Side-chain replacements in a nanobody against a PRC-barrel protein

The target was a PRC-barrel domain-containing protein from Acidobacteriota, possibly a single domain of it: MELLFGSHVRSGGRRLGYLAGVEVDGVSRRVTKIVFSQDGKLGSQAHTQSLEAVRVERGTLVLGDAPAPSSASAAAEPILLSRSVRVVRQGKHAGRVAGVVVGELGAIEAAVGRQHWWSGRYRVPAAALDLSHPGEIRTGAVTSRAV

The starting nanobody, numbered sequentially along its chain, was: EVQLLESGGGLVQAGDSLRLSCAASGRTSSIYAMGWFRQAPGKEREFVAAITQIGGDTYYADSVKGRFTISRDNAKNTVYLQMNSLKPEDTAIYYCAAQSPSYSGRPSDERSYAYWGQGTQVTVSS

Folding the sequences together gives this model.
């Protein structure tokens, strides 16, 4: 499932806004929540939704009912990924985060980066991601073109 | 710029309660989370509690769980730390801090906080 920032967010037939970010558990490296808003920006008007209530249909995020709270009260601490987060590839600025690819149970399969608005997106595989630096994702890996 | 103004510190006895406040002003739309850190004399600064401004999720250091409660008033751009059952070990300077999306990281990582208050003293006598 590919979660691209700026994608439409809907519930039923109703337009809710645009994907602005995702929250990632810094220990398990799983996406737990999406962040969305009417203008696609972060701020006090932004909303969150559990990833378990999110499906992607033709590039649109469709919200369903939130699952009941689980007793998984891990000491997990979220990291926000958004367009404000830089990509550093082999020590050099390589653009900003444009989204994430998630697998089962929200596991990150790749980060999606983009250097410029006119350039193609690229993927950084999860095995090469370093999320331990605030405001950045770091990698030493050769990236592949996102599809 | 974001400015943070702490208030509510003071001298209390063990077992007492105290409520700290932190008001944010300036470009508050750039705040993702707010939190409290503390530094006792001769010790490193340590995480106490944090709350996200979107979603209202809370995080606590193990040493304060069950005694301290962080809360927010988004209309006033203010967070509160309710400190109950205070112990002499809670004596410290308490700092309010704010995390921006450009420095996003774990709430307990002080490197993820771009803005800091000047601190307020809390002293708990036995």
């Amino acid at each position: 499932m590919e979660l691209l920032f700026g994608s439409h967010v809907r519930s039923g037939g109703r337009r809710l806004g645009y994907l602005a970010g995702v929250e990632v558990d810094g220990v398990s490296r799983r996406v737990t929540k999406i962040v969305f808003s009417q203008d696609g920006k972060l701020g006090s008007q932004a909303h969150t939704q559990s990833l378990e209530a999110v499906r992607v249909e033709r590039g649109t995020l469709v919200l369903g009912d939130a699952p009941a709270p689980s007793s998984a009260s891990a000491a997990a601490e979220p990291i926000l990924l958004s367009r404000s987060v830089r990509v550093v590839r082999q020590g050099k600025h390589a653009g900003r985060v444009a989204g994430v690819v998630v697998g089962e149970l929200g596991a990150i399969e790749a980060a999606v980066g983009r250097q410029h608005w006119w350039s193609g997106r690229y993927r950084v595989p999860a095995a090469a991601l370093d999320l331990s630096h605030p405001g950045e994702i770091r990698t030493g890996a050769v990236t592949s073109r996102a599809v | 710029e974001v400015q943070l103004l702490e208030s509510g510190g003071g001298l209390v006895q063990a077992g007492d309660s105290l409520r700290l406040s932190c008001a944010a002003s300036g470009r508050t739309s750039s705040i993702y989370a707010m939190g409290w850190f503390r530094q006792a004399p001769g010790k490193e600064r340590e995480f106490v509690a944090a709350i996200t401004q979107i979603g209202g999720d809370t995080y606590y250091a193990d040493s304060v769980k069950g005694r301290f409660t962080i809360s927010r008033d988004n209309a006033k751009n203010t967070v509160y730390l309710q400190m109950n059952s205070l112990k002499p070990e809670d004596t410290a300077i308490y700092y309010c801090a704010a995390q921006s999306p450009s420095y996003s990281g774990r709430p307990s990582d002080e490197r993820s906080y771009a803005y800091w208050g000047q601190g307020t003293q809390v002293t708990v006598s036995s």

All structures and binding outcomes here were predicted by computation, and none was measured.

The first variant changed serine 112 to asparagine in CDR3, and its predicted effect on binding was strongly unfavorable. The serine had rested against the target's Pro134, which the larger amide only grazed. Nearby contacts shifted too: binder Ser102 took over a backbone hydrogen bond to the target's Gly135 from Ser104, and binder Ser108 lost a hydrogen bond to the target's Glu77. The extra bulk may have disturbed the loop's fit.

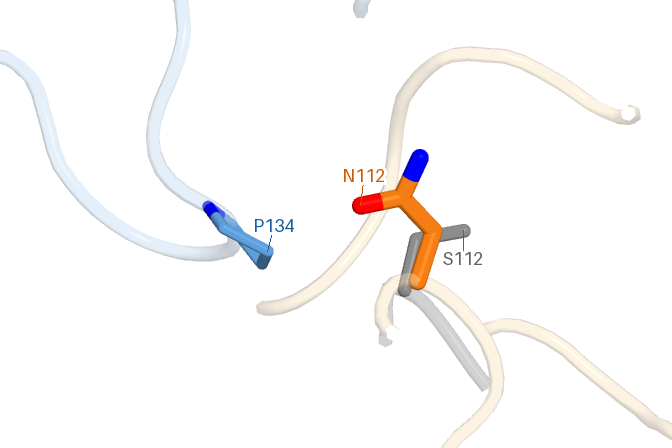
Serine 112 to asparagine beside the target's Pro134, with the old side chain in gray, the new one in orange and target residues in blue. In every panel, a dashed line is a polar contact in that particular model; the text goes by what most predictions agree on, which may be fewer bonds.

Replacing arginine 106 with tyrosine, also in CDR3, seemed to hurt predicted binding badly. The arginine had lain against the target's Glu77 and Ile79, and the variant could not be placed reliably on the target. A rigid, neutral ring may be a poor substitute for a flexible, positive chain beside a glutamate.

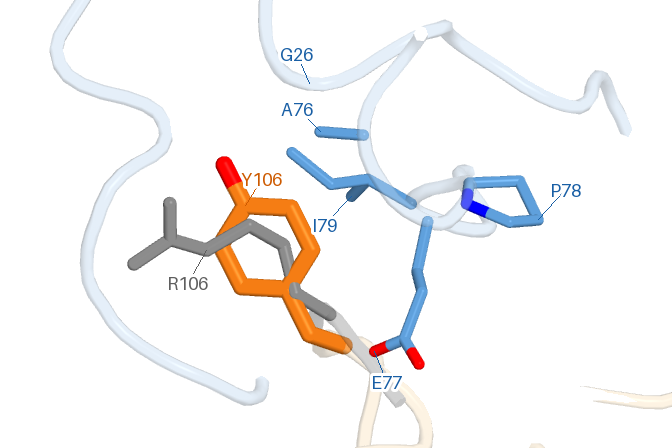
Arginine 106 to tyrosine, with the target's Glu77, Pro78 and Ile79.

The serine 29 to tyrosine variant, in CDR1, performed worse in the model than the running best, still the starting design. The serine had only brushed the target's Leu42 and Gly43, and the tyrosine found no consistent partner. The ring added no packing, though such faint contacts hardly explain the decline.

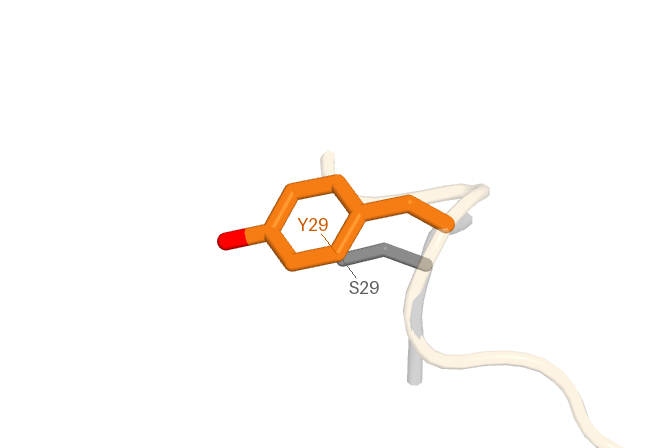
Serine 29 to tyrosine, with no target residue near enough to be drawn.

Following replacement of arginine 111 with serine in CDR3, the complex showed severely impaired predicted binding. The arginine had hydrogen-bonded to the backbone of the target's Ser132 and leaned on its Pro134. With serine, the binder's placement became uncertain, probably because so short a side chain could do neither job.

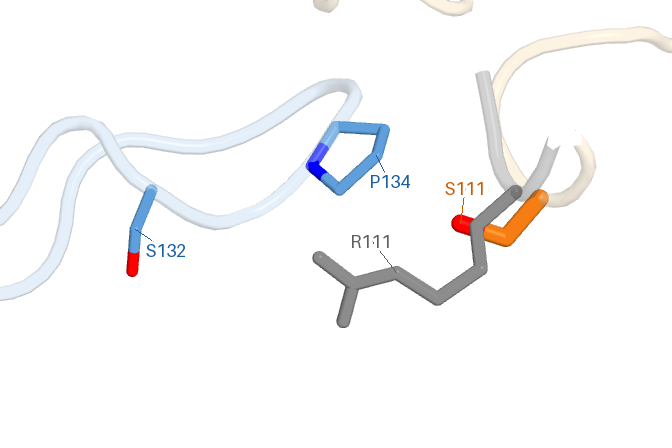
Arginine 111 to serine, with the target's Ser132 and Pro134.

Changing glycine 105 to serine in CDR3 weakened the computed interaction. The glycine had sat lightly against the target's Pro78, Ile79 and Pro134. Serine pressed more closely on Pro134, but the neighboring binder Ser104 lost its hydrogen bonds to the backbone of the target's Leu80 and Gly135. Glycine's small size or backbone freedom may have allowed those bonds to form.

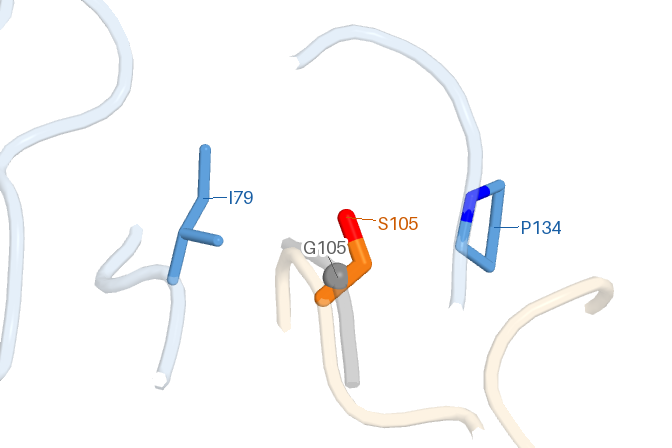
Glycine 105 to serine, with the target's Ile79 and Pro134.

For tyrosine 103 to arginine in CDR3, the predicted effect on binding was favorable. Both side chains made only glancing contact with the target's Pro134 and Gly135, so the contacts did not explain the gain. This variant became the running best, and Arg103 was carried forward.

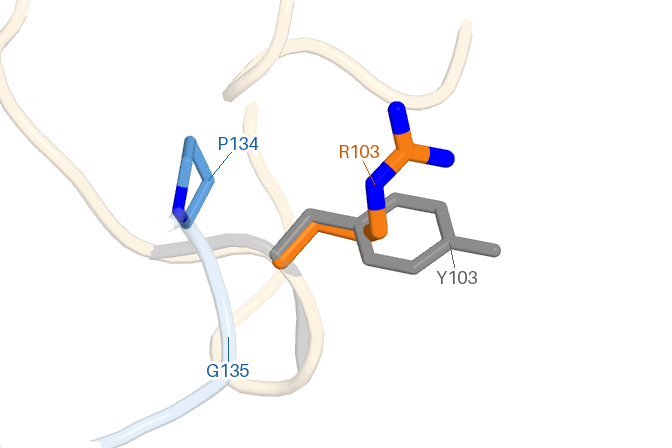
Tyrosine 103 to arginine, with the target's Pro134 and Gly135.

Replacing serine 104 with alanine in CDR3 appeared to hurt modelled binding. The serine had nestled against the target's Leu80, hydrogen-bonded to that residue's backbone, and made a backbone-to-backbone bond with the target's Gly135. Alanine kept the packing and bonded to Leu80 through its own backbone, but the link to Gly135 disappeared. The hydroxyl probably helped hold the loop where it could engage both.

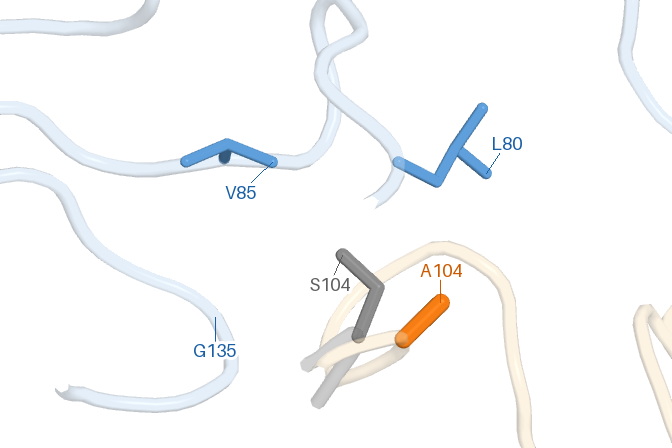
Serine 104 to alanine, with the target's Leu80, Val85 and Gly135.

The isoleucine 54 to threonine variant, in CDR2, was predicted to perform far worse than the running best. Isoleucine had covered the target's Val35, Ala46, His47 and Thr48. Threonine kept the last three and added a hydrogen bond to the backbone of the target's Gly43, but no longer reached Val35. The new bond apparently could not repay the lost hydrophobic contact.

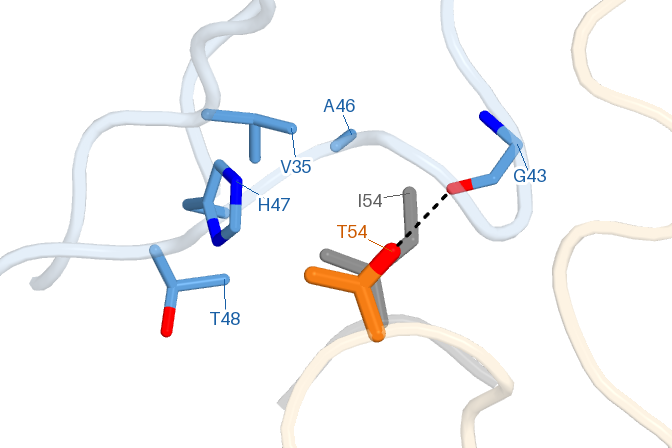
Isoleucine 54 to threonine, with the target's Val35, Gly43, Ala46, His47 and Thr48.

After proline 101 was changed to tyrosine in CDR3, the modelled complex showed impaired binding. Proline had sat against the target's Leu42 and Leu80, and tyrosine touched both as well as Gly43. However, binder Ile54 lost its packing with the target's Thr48, and binder Ser104 its packing with Leu80. The bulky ring, or the loss of proline's rigidity, may have unsettled these other contacts.

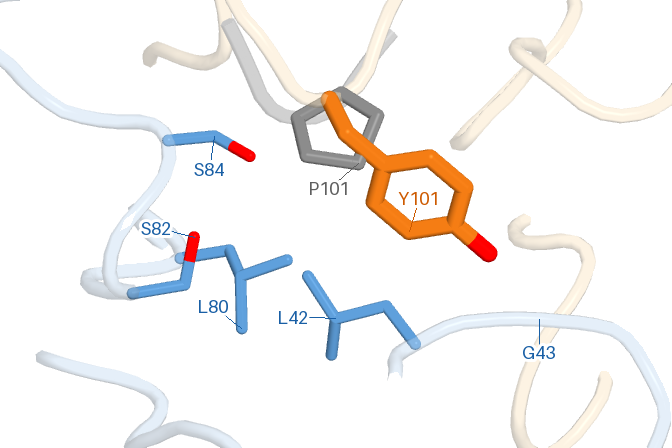
Proline 101 to tyrosine, with the target's Leu42, Gly43 and Leu80.

Lengthening aspartate 57 to glutamate in CDR2 greatly weakened the predicted interaction. Both acids formed a salt bridge with the target's Lys33 while lying near its like-charged Glu23. The contacts alone gave no explanation, although an extra methylene could have shifted the balance between attraction and repulsion.

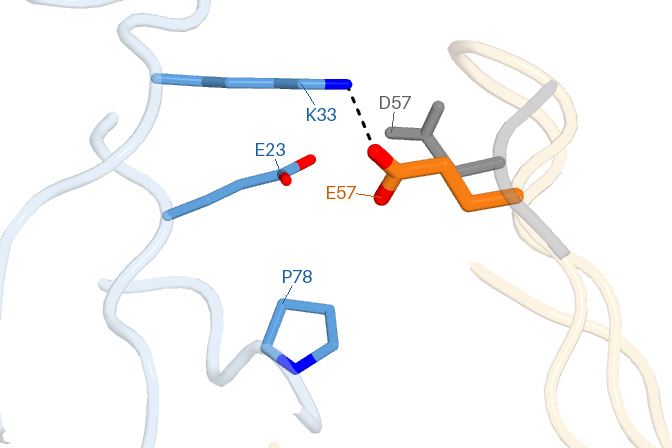
Aspartate 57 to glutamate, with the target's Glu23 and Lys33.

The computed effect of tyrosine 59 to glycine, in CDR2, was highly unfavorable. The tyrosine had packed against the target's Pro78, and without it no dependable binding arrangement emerged. Aromatic rings pair well with proline, and glycine presumably left that surface uncovered.

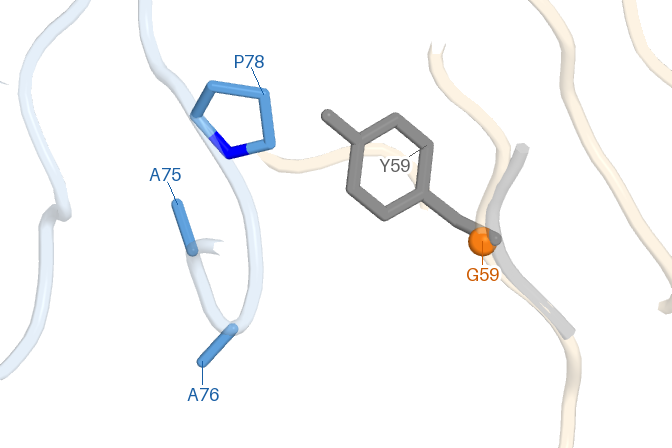
Tyrosine 59 to glycine, laid onto the earlier design's pose, with the target's Ala75, Ala76 and Pro78.

Replacing arginine 106 with lysine in CDR3 seemed to do great harm to predicted binding. Where arginine had rested on the target's Glu77 and Ile79, the lysine variant gave no trustworthy complex to inspect. Keeping the positive charge was apparently not enough in this version of the loop.

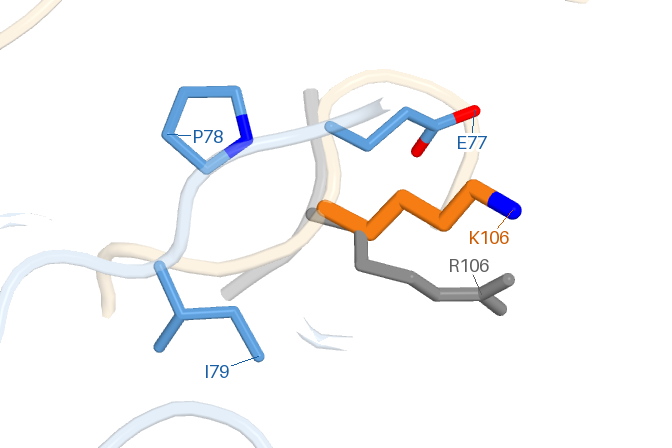
Arginine 106 to lysine, laid onto the earlier design's pose, with the target's Glu77, Pro78 and Ile79.

The arginine 106 to proline variant fared much worse in the model than the running best, and its position on the target was likewise unresolved. Proline lacks the reach and charge that arginine brought to the target's Glu77 and Ile79, and it restricts the backbone. Any of these differences could have contributed.

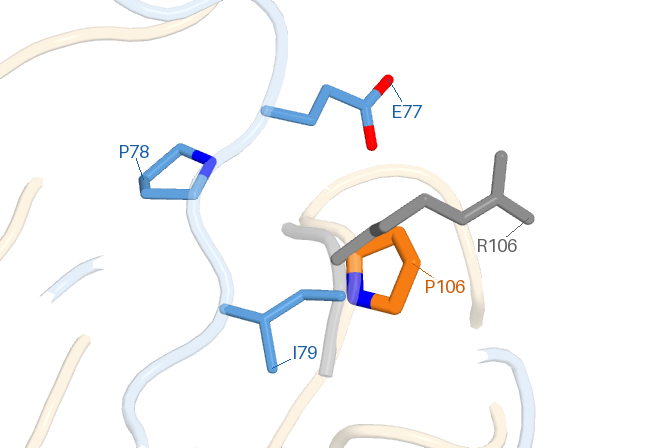
Arginine 106 to proline, laid onto the earlier design's pose, with the target's Glu77, Pro78 and Ile79.

With proline 101 changed to glutamate, the complex showed sharply impaired predicted binding. The glutamate kept contact with the target's Leu42 but lost Leu80, and a new hydrogen bond from binder Arg106 to the backbone of the target's Gly26 did not compensate. Together with the tyrosine result, this suggested that a compact, nonpolar residue suited the two leucines.

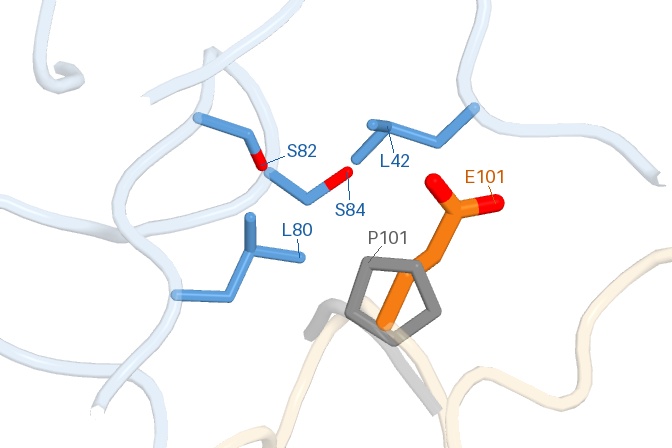
Proline 101 to glutamate, with the target's Leu42 and Leu80.

Changing proline 107 to isoleucine in CDR3 strengthened the computed interaction. Proline had packed against the target's Glu77 and Pro78. Isoleucine kept the Pro78 contact and hydrogen-bonded to Glu77 through its backbone. Unlike proline, it has a backbone NH to donate, a plausible source of the gain. This variant, carrying Arg103 and Ile107, became the running best.

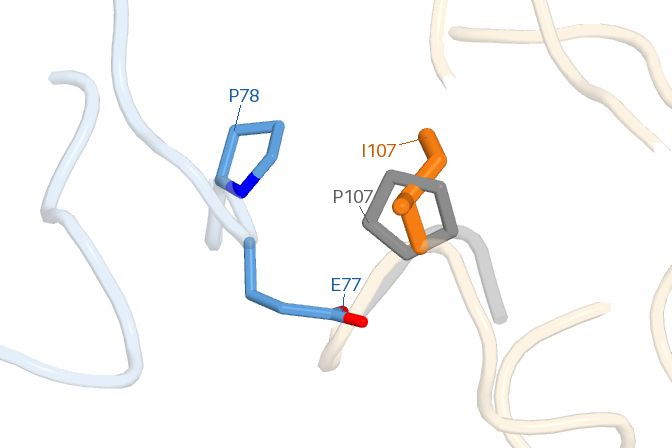
Proline 107 to isoleucine, with the target's Glu77 and Pro78.

For serine 104 to leucine, the predicted effect on binding was very unfavorable. Leucine kept the packing with the target's Leu80 and the backbone bond to its Gly135, but the hydrogen bond to Leu80 vanished, and binder Pro101 lost contact with that residue. Like alanine, leucine lacks a hydroxyl, and its bulk may also have crowded the site.

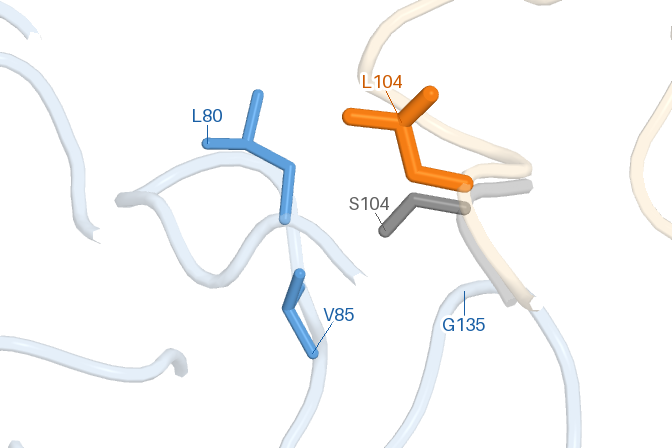
Serine 104 to leucine, with the target's Leu80, Val85 and Gly135.

Replacing arginine 106 with lysine, now beside Ile107, seemed to make little difference to predicted binding. Lysine lay against the target's Glu77 and Ile79, as arginine had, and also touched its Gly26. The same replacement had been very costly beside Pro107, so the isoleucine's backbone bond may have made the loop less reliant on arginine. The running best kept Arg106.

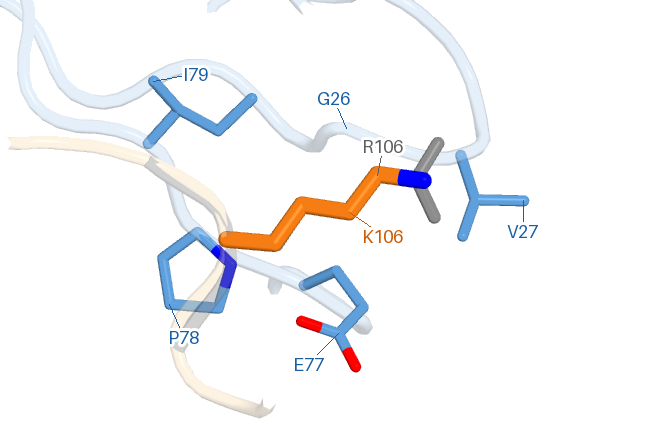
Arginine 106 to lysine, with the target's Gly26, Glu77 and Ile79.

The best design overall combined tyrosine 103 to arginine with proline 107 to isoleucine. It was predicted to bind far better than the starting nanobody, with a confidently modelled interface.

Its sequence was: EVQLLESGGGLVQAGDSLRLSCAASGRTSSIYAMGWFRQAPGKEREFVAAITQIGGDTYYADSVKGRFTISRDNAKNTVYLQMNSLKPEDTAIYYCAAQSPSRSGRISDERSYAYWGQGTQVTVSS

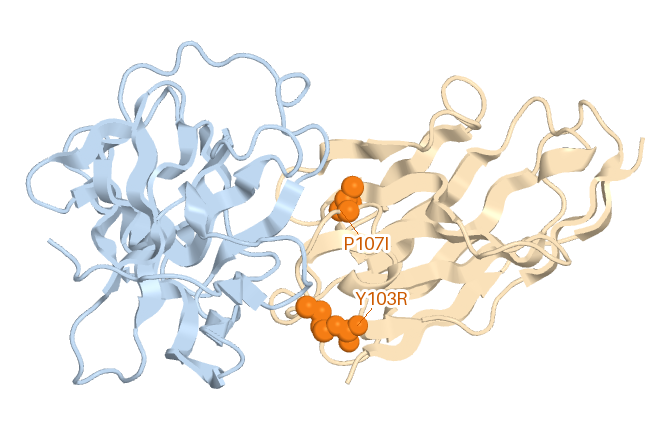
The whole final complex, with the target in pale blue, the binder in pale orange and the side chains that differ from the start as orange spheres.

The predictions favored a CDR3 that followed the target from Glu77 to Leu80 and also engaged its loop around Pro134. On the binder, this meant a compact Pro101 against the target's two leucines, a small hydroxyl at 104, glycine at 105, and a nonpolar residue with a free backbone NH at 107. Position 106 favored a long, positive side chain, with lysine tolerated only beside Ile107. Binder Arg111 and the small Ser112 suited the Pro134 loop, and arginine was preferred to tyrosine at 103 for reasons the contacts did not reveal.

In CDR2, the predictions favored hydrophobic Ile54 on the target's Val35 patch, the short acid Asp57 at its Lys33, and aromatic Tyr59 on its Pro78. Binder Tyr32 and Ser108 hydrogen-bonded to the target's Glu23 and Glu77, respectively, but were never varied. The models argued against extra bulk at binder positions 29, 101, 104, 105 and 112, against stripping back the side chains at 54, 59 and 111, and against assuming that a similar residue, or one extra contact, would preserve the fit.